# Editing a minibinder against YhbY

The target is YhbY, a bacterial RNA-binding protein involved in ribosome assembly. Its binding site is mostly helical, with small and nonpolar side chains bordered by polar and charged ones. Every structure and outcome described here is computed rather than measured.

Target sequence: MLTPKQRKYLEKEAHEMTPTAFIGKNGLTATVVHAVVENIDKNELIKVKIQKDAPVDKREAAQKIAEASGAEIVRIIGGTIILFKPLKENSRFPLP

Starting sequence of the 84-residue binder: MTKAEFGQKVFEKAKKAFEERDLEELRRLFRIMAGKAKEANEKRLDSIAYNILLMVAFPFDEKKRRENADRIYREMRKAIKELM

Backbone model:
Amino acid sequence: MLTPKQRKYLEKEAHEMTPTAFIGKNGLTATVVHAVVENIDKNELIKVKIQKDAPVDKREAAQKIAEASGAEIVRIIGGTIILFKPLKENSRFPLP
Amino acid sequence: MTKAEFGQKVFEKAKKAFEERDLEELRRLFRIMAGKAKEANEKRLDSIAYNILLMVAFPFDEKKRRENADRIYREMRKAIKELM
């Protein structure tokens, strides 16, 4: 869905952001997924940090979150998932 | 009520709400199931809650709804069967 140019733009915008959502030792529970969905609906572009002791496969976790939120996966790097879902109007991240 | 019986009752209500595109009911059922899953520390109930959350995500996207409905029901039924 995202073009390479759009993906690079979003990676640049996300570069200095701090994570606003976390997956901890209890894993990716439905409650955690729901909290992430609400977070991305408000903030459009977020980082989700997978804690060192989280018993999850990071690609699987990213897919579950993306599916439940309707967000695009911008990048998975180290223990961080970058997700994007633009607001329908007045997006803070106008895609090139 | 056993975990399996609870899961089955919530599944039936969730399936009906999903077919009727009743978002408010789906959100209510999600909160109930996620709460019970946490209280009981039960992964299979958590799986049911996750699939209800998918129902909330898809009710007005007809293509995604068609593509995912069978899988959502199958995963919920699988979780219920494992609780028996």

The binder meets the target mainly through helix 3, helped by helices 2 and 4 and a loop. One side of the site includes target T29, A30, V33 and H34, and the other includes target K64, E67 and A68. Each trial edits the reference, meaning the best design so far. Residues belong to the binder unless identified as the target's.

## Trial 1: A57V

A57, in helix 3, packs against target A68. The complex with A57V is predicted to be much looser than with the reference. No reliable pose emerges, which suggests that this close approach leaves little room for a branched side chain.

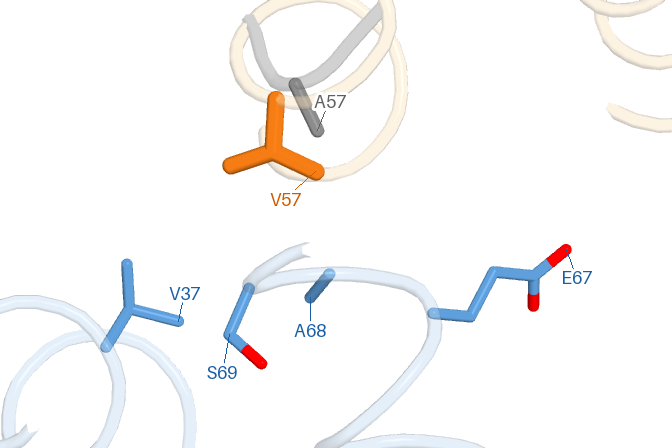
A57V near target V37, E67, A68 and S69, with the old side chain gray, the new one orange and target residues blue. Here and below, any dashes link polar atoms that lie close in one sampled model; a bond that most other predictions lack is treated as absent in the text.

## Trial 2: R71Y

R71, in helix 4, forms a salt bridge with target E67. For R71Y, the computed verdict is a large loss. Tyrosine only grazes target E67, and A57 loses its packing on target A68. A neutral ring probably cannot replace the charge pairing.

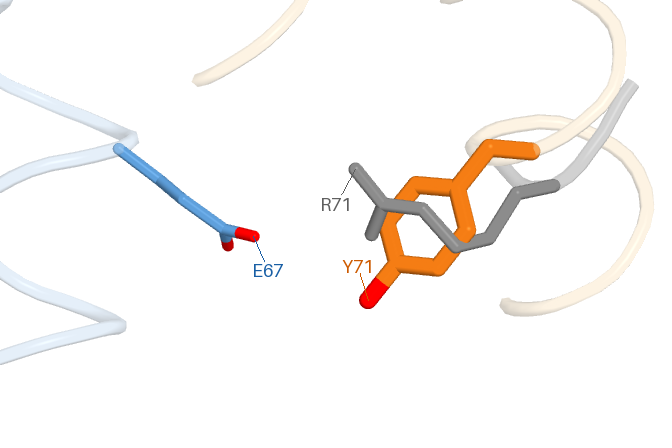
R71Y beside target E67.

## Trial 3: Y50M + R71Q

Y50, in helix 3, packs on target V33 and K64 and hydrogen-bonds to the target's K64 backbone and E67. R71 supplies the salt bridge. The predicted effect of Y50M + R71Q is strongly unfavorable, and the binder's placement becomes uncertain. The pair removes a ring, a hydroxyl and a charge, so the cost cannot be assigned to either edit.

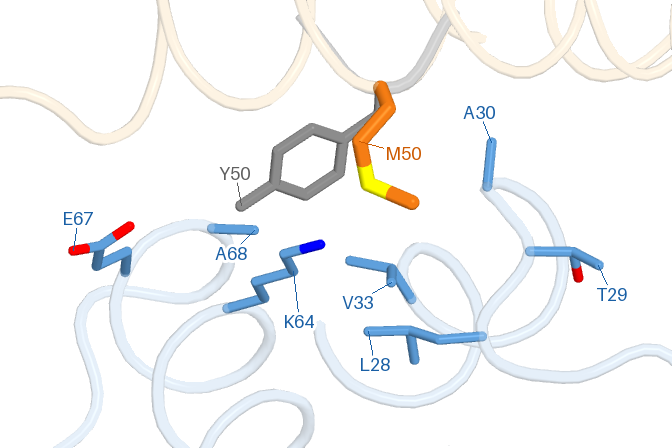
Y50M among target residues including V33, K64 and E67.

## Trial 4: D46H + A49L

In helix 3, D46 packs on target T29 and A30 and hydrogen-bonds to the latter's backbone, while A49 just brushes target A30. With D46H + A49L, the binder is expected to grip much worse. It finds no dependable pose. Losing aspartate's hydrogen bond, crowding the site with larger residues, or both could be responsible.

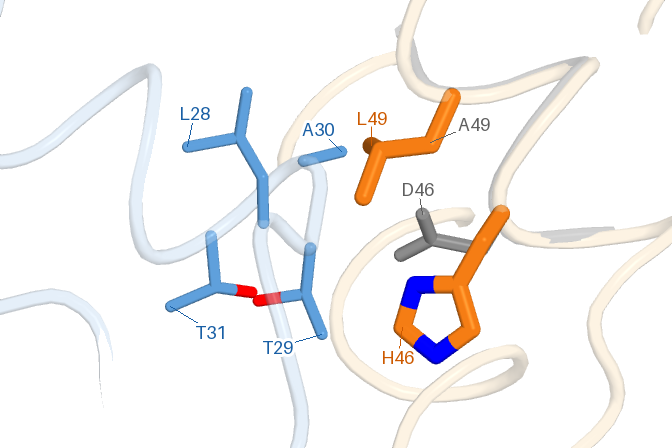
D46H + A49L near target L28, T29, A30 and T31.

## Trial 5: F30M + Y50H

F30, in helix 2, rests against target A30 and H34, and Y50 spans target V33 and K64. Prediction places F30M + Y50H far below the reference, without a trustworthy pose. Methionine lacks a flat face and histidine has less reach than tyrosine, though their separate effects are unknown.

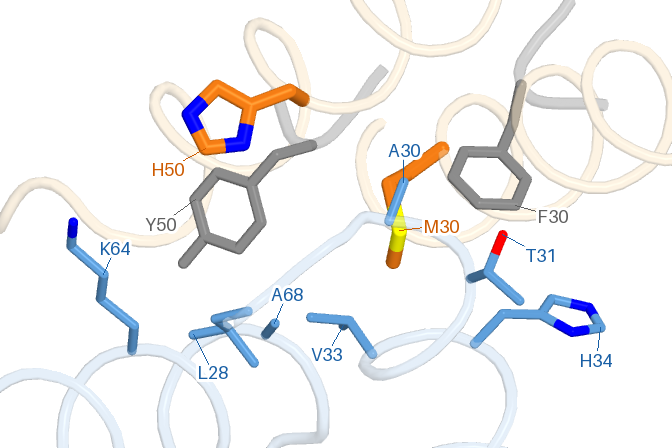
F30M + Y50H near target A30, V33, H34 and K64.

## Trial 6: Y50R + L53E

Y50 and L53, a turn apart in helix 3, both contact target V33, and L53 also touches target H34. The Y50R + L53E variant loses much of its predicted affinity. Its binding position is unresolved, plausibly because two charged groups suit the nonpolar surface of target V33 poorly.

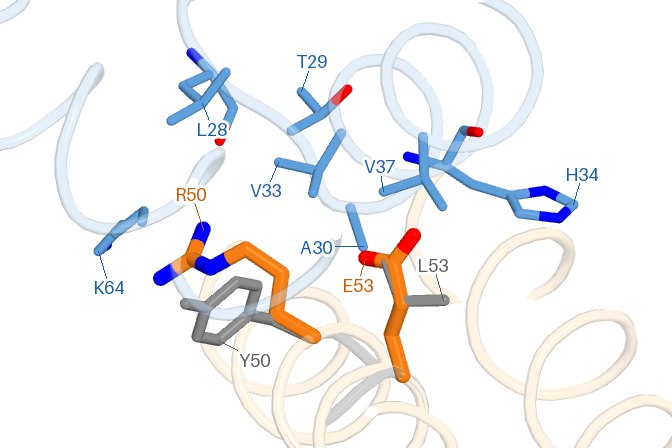
Y50R + L53E near target V33, H34 and K64.

## Trial 7: F30M + A49L

F30 covers target A30 and H34, while A49 makes only glancing contact with target A30. The modelled complex with F30M + A49L is much looser than the reference complex.

M30 keeps only target H34, and L49 now packs on target A30. Y50 loses target V33 and its hydrogen bond to the target's K64 backbone, and F58 loses target E67. The pair appears to gain one local contact while unsettling the wider interface.

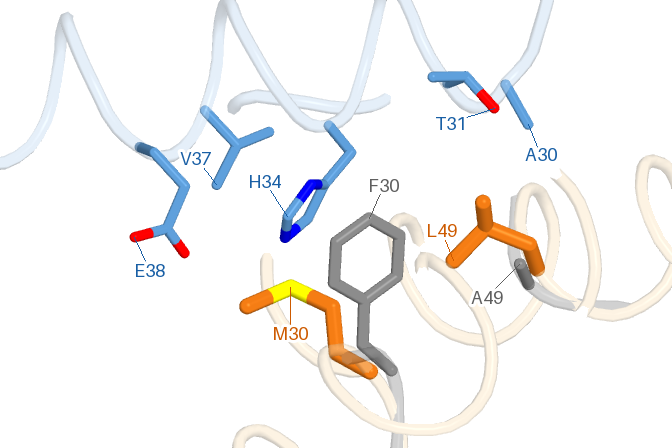
F30M + A49L near target A30, T31 and H34.

## Trial 8: F30L

Here F30, which lies on target A30 and H34, is changed alone. F30L registers as a large predicted loss. Like methionine, leucine retains target H34 but not target A30. Hydrophobicity alone seems insufficient where a broad ring covers both residues.

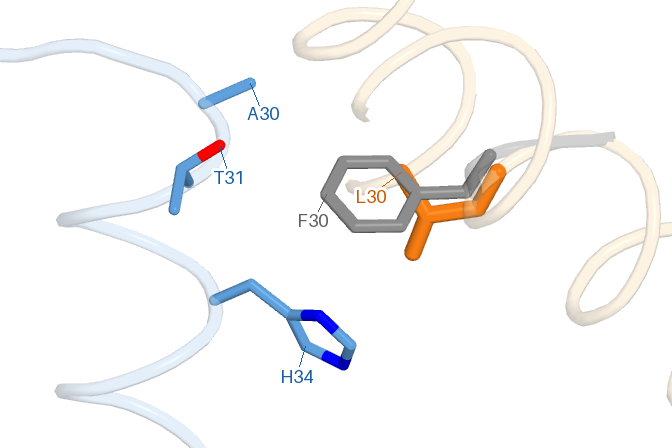
F30L beside target A30, T31 and H34.

## Trial 9: L54F

L54, in helix 3, packs on target E67 and A68. The computed verdict on L54F is strongly unfavorable. No convincing pose remains, perhaps because the rigid ring cannot fit the space that leucine fills.

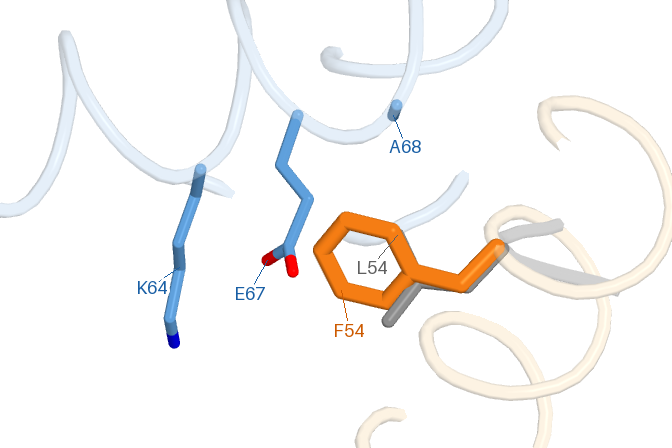
L54F near target K64, E67 and A68.

## Trial 10: A34H

A34, in helix 2, lightly touches target T31. With A34H, the binder is predicted to hold the target less well. It adopts a different pose, in which the histidine has no lasting target contact. The original arrangement may lack room for the larger residue.

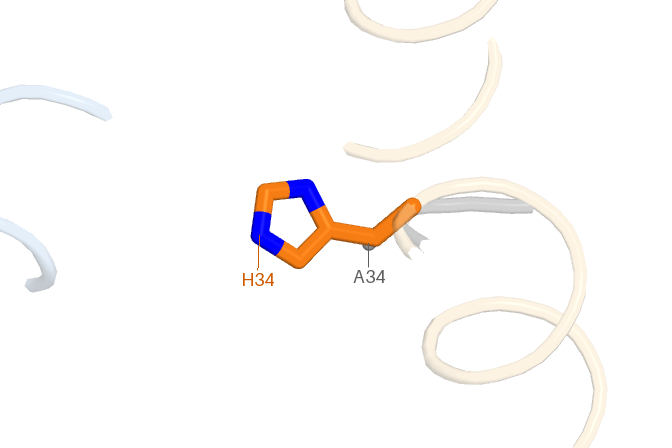
A34H, with no target residue close enough to be drawn.

## Trial 11: F18Y + V56I

Neither F18 in helix 1 nor V56 in helix 3 contacts the target consistently. F18Y + V56I falls far below the reference in predicted binding. The pose shifts, and I56 packs on target E67 while Y18 still has no stable partner on the target. These contacts do not explain the loss.

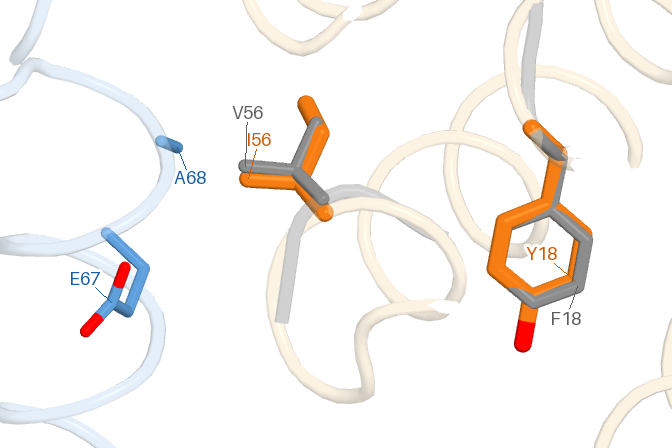
F18Y + V56I, with target E67 and A68.

## Trial 12: F58N + D61N

In the loop after helix 3, F58 packs on target E67, whereas D61 has no persistent target contact. The F58N + D61N variant gains predicted affinity and becomes the reference.

Neither asparagine steadily touches the target, so the contacts offer no direct explanation. A polar residue might suit the loop better, or removing a negative charge might ease the approach to target E67. This trial cannot separate the two.

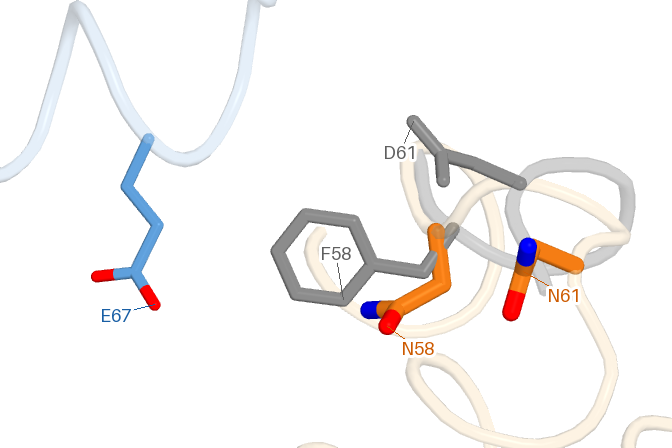
F58N + D61N, with target E67.

## Trial 13: N58F

N58 has no steady target contact, and this edit restores phenylalanine while retaining N61. The complex with N58F is predicted to be looser than with the reference.

F58 again packs on target E67, and Y50 regains a hydrogen bond to it, so added contacts need not help. The comparison suggests that F58N contributed to the preceding gain. N58 stays.

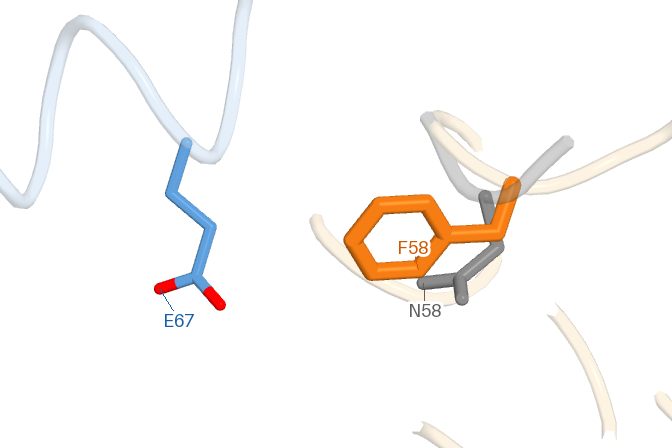
N58F beside target E67.

## Trial 14: A34S + A49V

A34 and A49 sit at the edge of contact with target T31 and A30, respectively. For A34S + A49V, the calculation returns a large loss and no credible pose. Even modest enlargement may crowd this region, and both replacements favor helices less than alanine does. Neither edit is isolated.

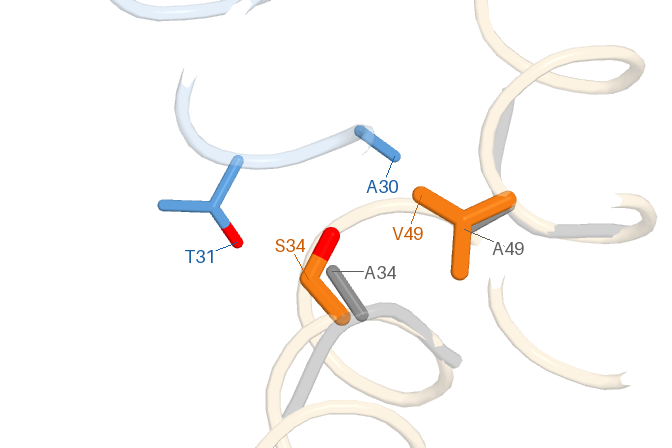
A34S + A49V near target A30 and T31.

## Trial 15: L54E

L54 lies against target E67 and A68. The predicted effect of L54E is unfavorable.

The pose shifts as E54 forms a salt bridge with target K64. R27 gains a hydrogen bond to the target's E67 backbone and packs on target A68, while F30 reaches target V33. However, D46 loses target T29, and Y50 loses both target V33 and its bond to the target's K64 backbone. The new charge pair apparently cannot compensate for leucine's fit and the displaced contacts.

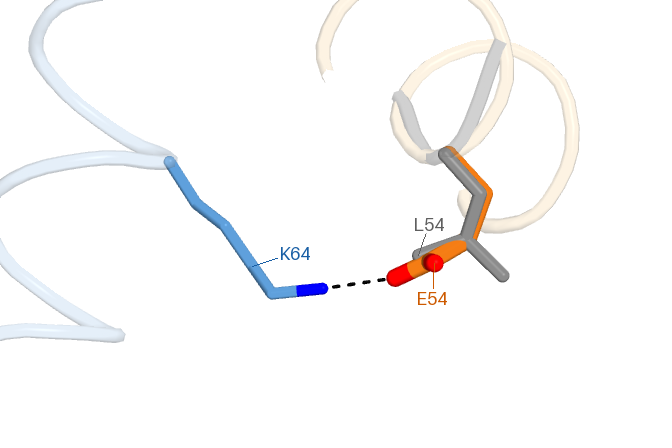
L54E beside target K64.

## Trial 16: L54P

The reference still has L54 packed on target E67 and A68. With L54P, the modelled grip is much weaker, and no reliable pose is found. Proline removes leucine's packing surface and, lacking a backbone NH, probably distorts helix 3.

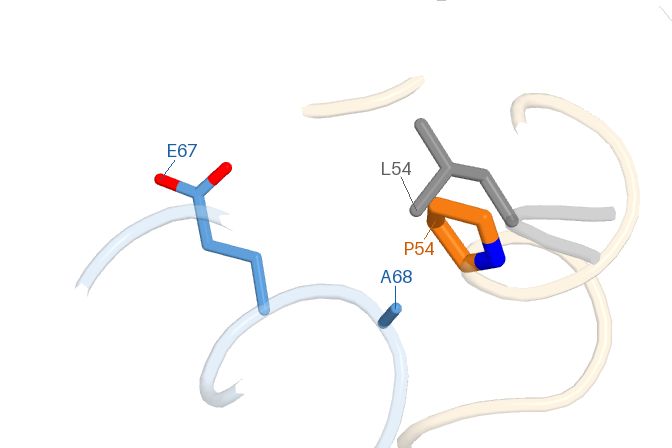
L54P near target E67 and A68.

## Trial 17: A34F

A34 makes only slight contact with target T31. Prediction puts A34F far below the reference, with the binder's position undetermined. Together with the histidine result, this suggests that a lightly touching alanine need not mark an empty pocket.

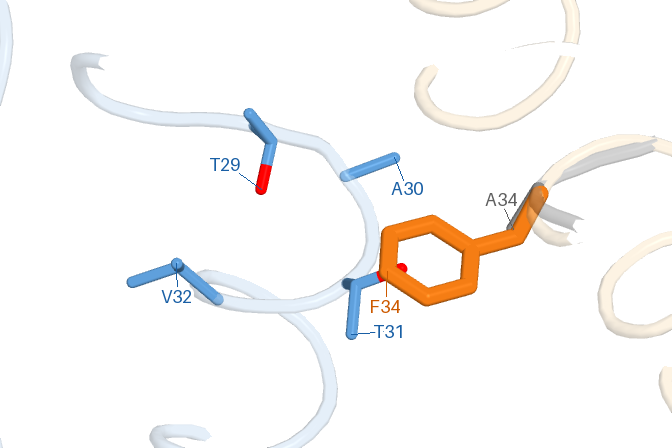
A34F near target T29, A30, T31 and V32.

## Trial 18: K38D

K38, in helix 2, makes no sustained contact with the target. The K38D variant gains predicted affinity and becomes the reference, retaining N58 and N61. D38 hydrogen-bonds to target T31. Its short carboxylate side chain seems well placed to accept a bond that lysine, a donor, does not provide.

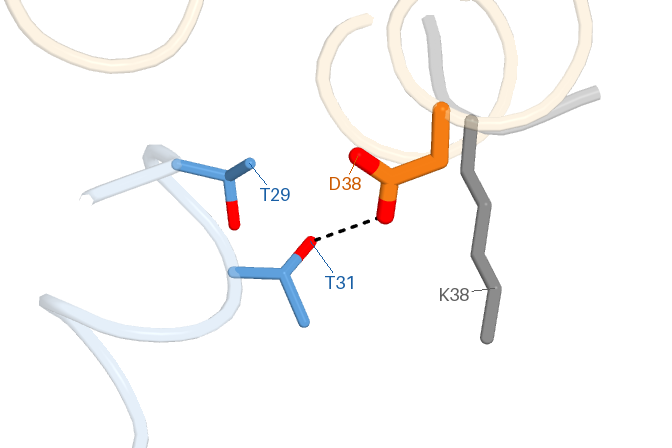
K38D beside target T29 and T31.

## Trial 19: N58F

N58 still lacks a steady target contact, and phenylalanine is now tested with D38 present. The complex with N58F is predicted to be about as tight as the reference complex, so N58 is kept. F58 again packs on target E67 without evident benefit. Asparagine's earlier advantage may therefore depend on the rest of the sequence.

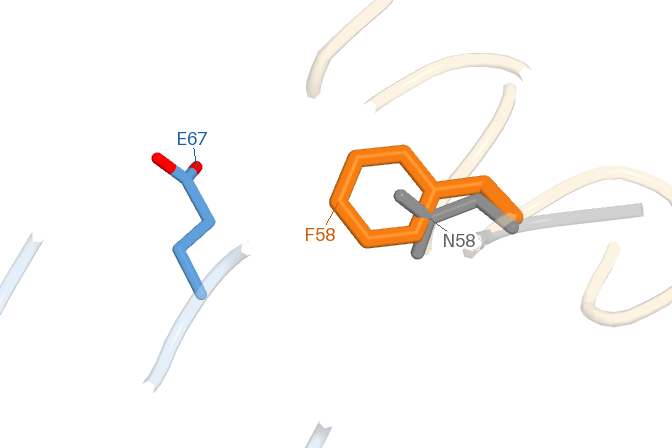
N58F next to target E67.

## What this target wants from a binder

The best design comes from trial 18 and carries K38D + F58N + D61N. It is predicted to bind far better than the starting design, with a confidently modelled interface.

Final sequence: MTKAEFGQKVFEKAKKAFEERDLEELRRLFRIMAGKADEANEKRLDSIAYNILLMVANPFNEKKRRENADRIYREMRKAIKELM

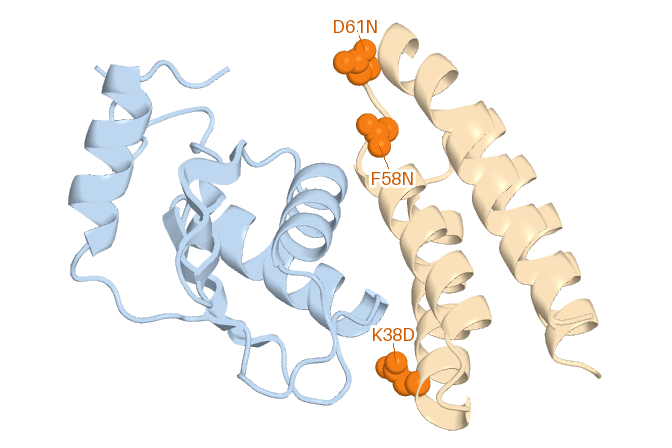
The final complex, with the target pale blue, the binder pale orange and side chains that differ from the start as orange spheres.

The predictions favor a closely fitted nonpolar center: aromatic F30 over target A30 and H34, L53 against target V33, H34 and A68, L54 against target E67 and A68, and small A57 facing target A68. Y50 combines packing on target V33 and K64 with a hydrogen bond to the target's K64 backbone.

Around this center, they favor hydrogen-bond acceptors at D38 for target T31 and at D46 for the target's A30 backbone, plus positive R71 for target E67. D46, Y50 and L53 were changed only in pairs, so their individual requirements are less certain. The loop does well with N58 and N61, although the preference at 58 is not consistent.

The predictions disfavor enlarging A34 or A57, and probably A49, replacing the ring of F30, removing the charge of R71, or putting a ring, a negative charge or proline at position 54. New contacts appear most useful when they leave the existing fit intact.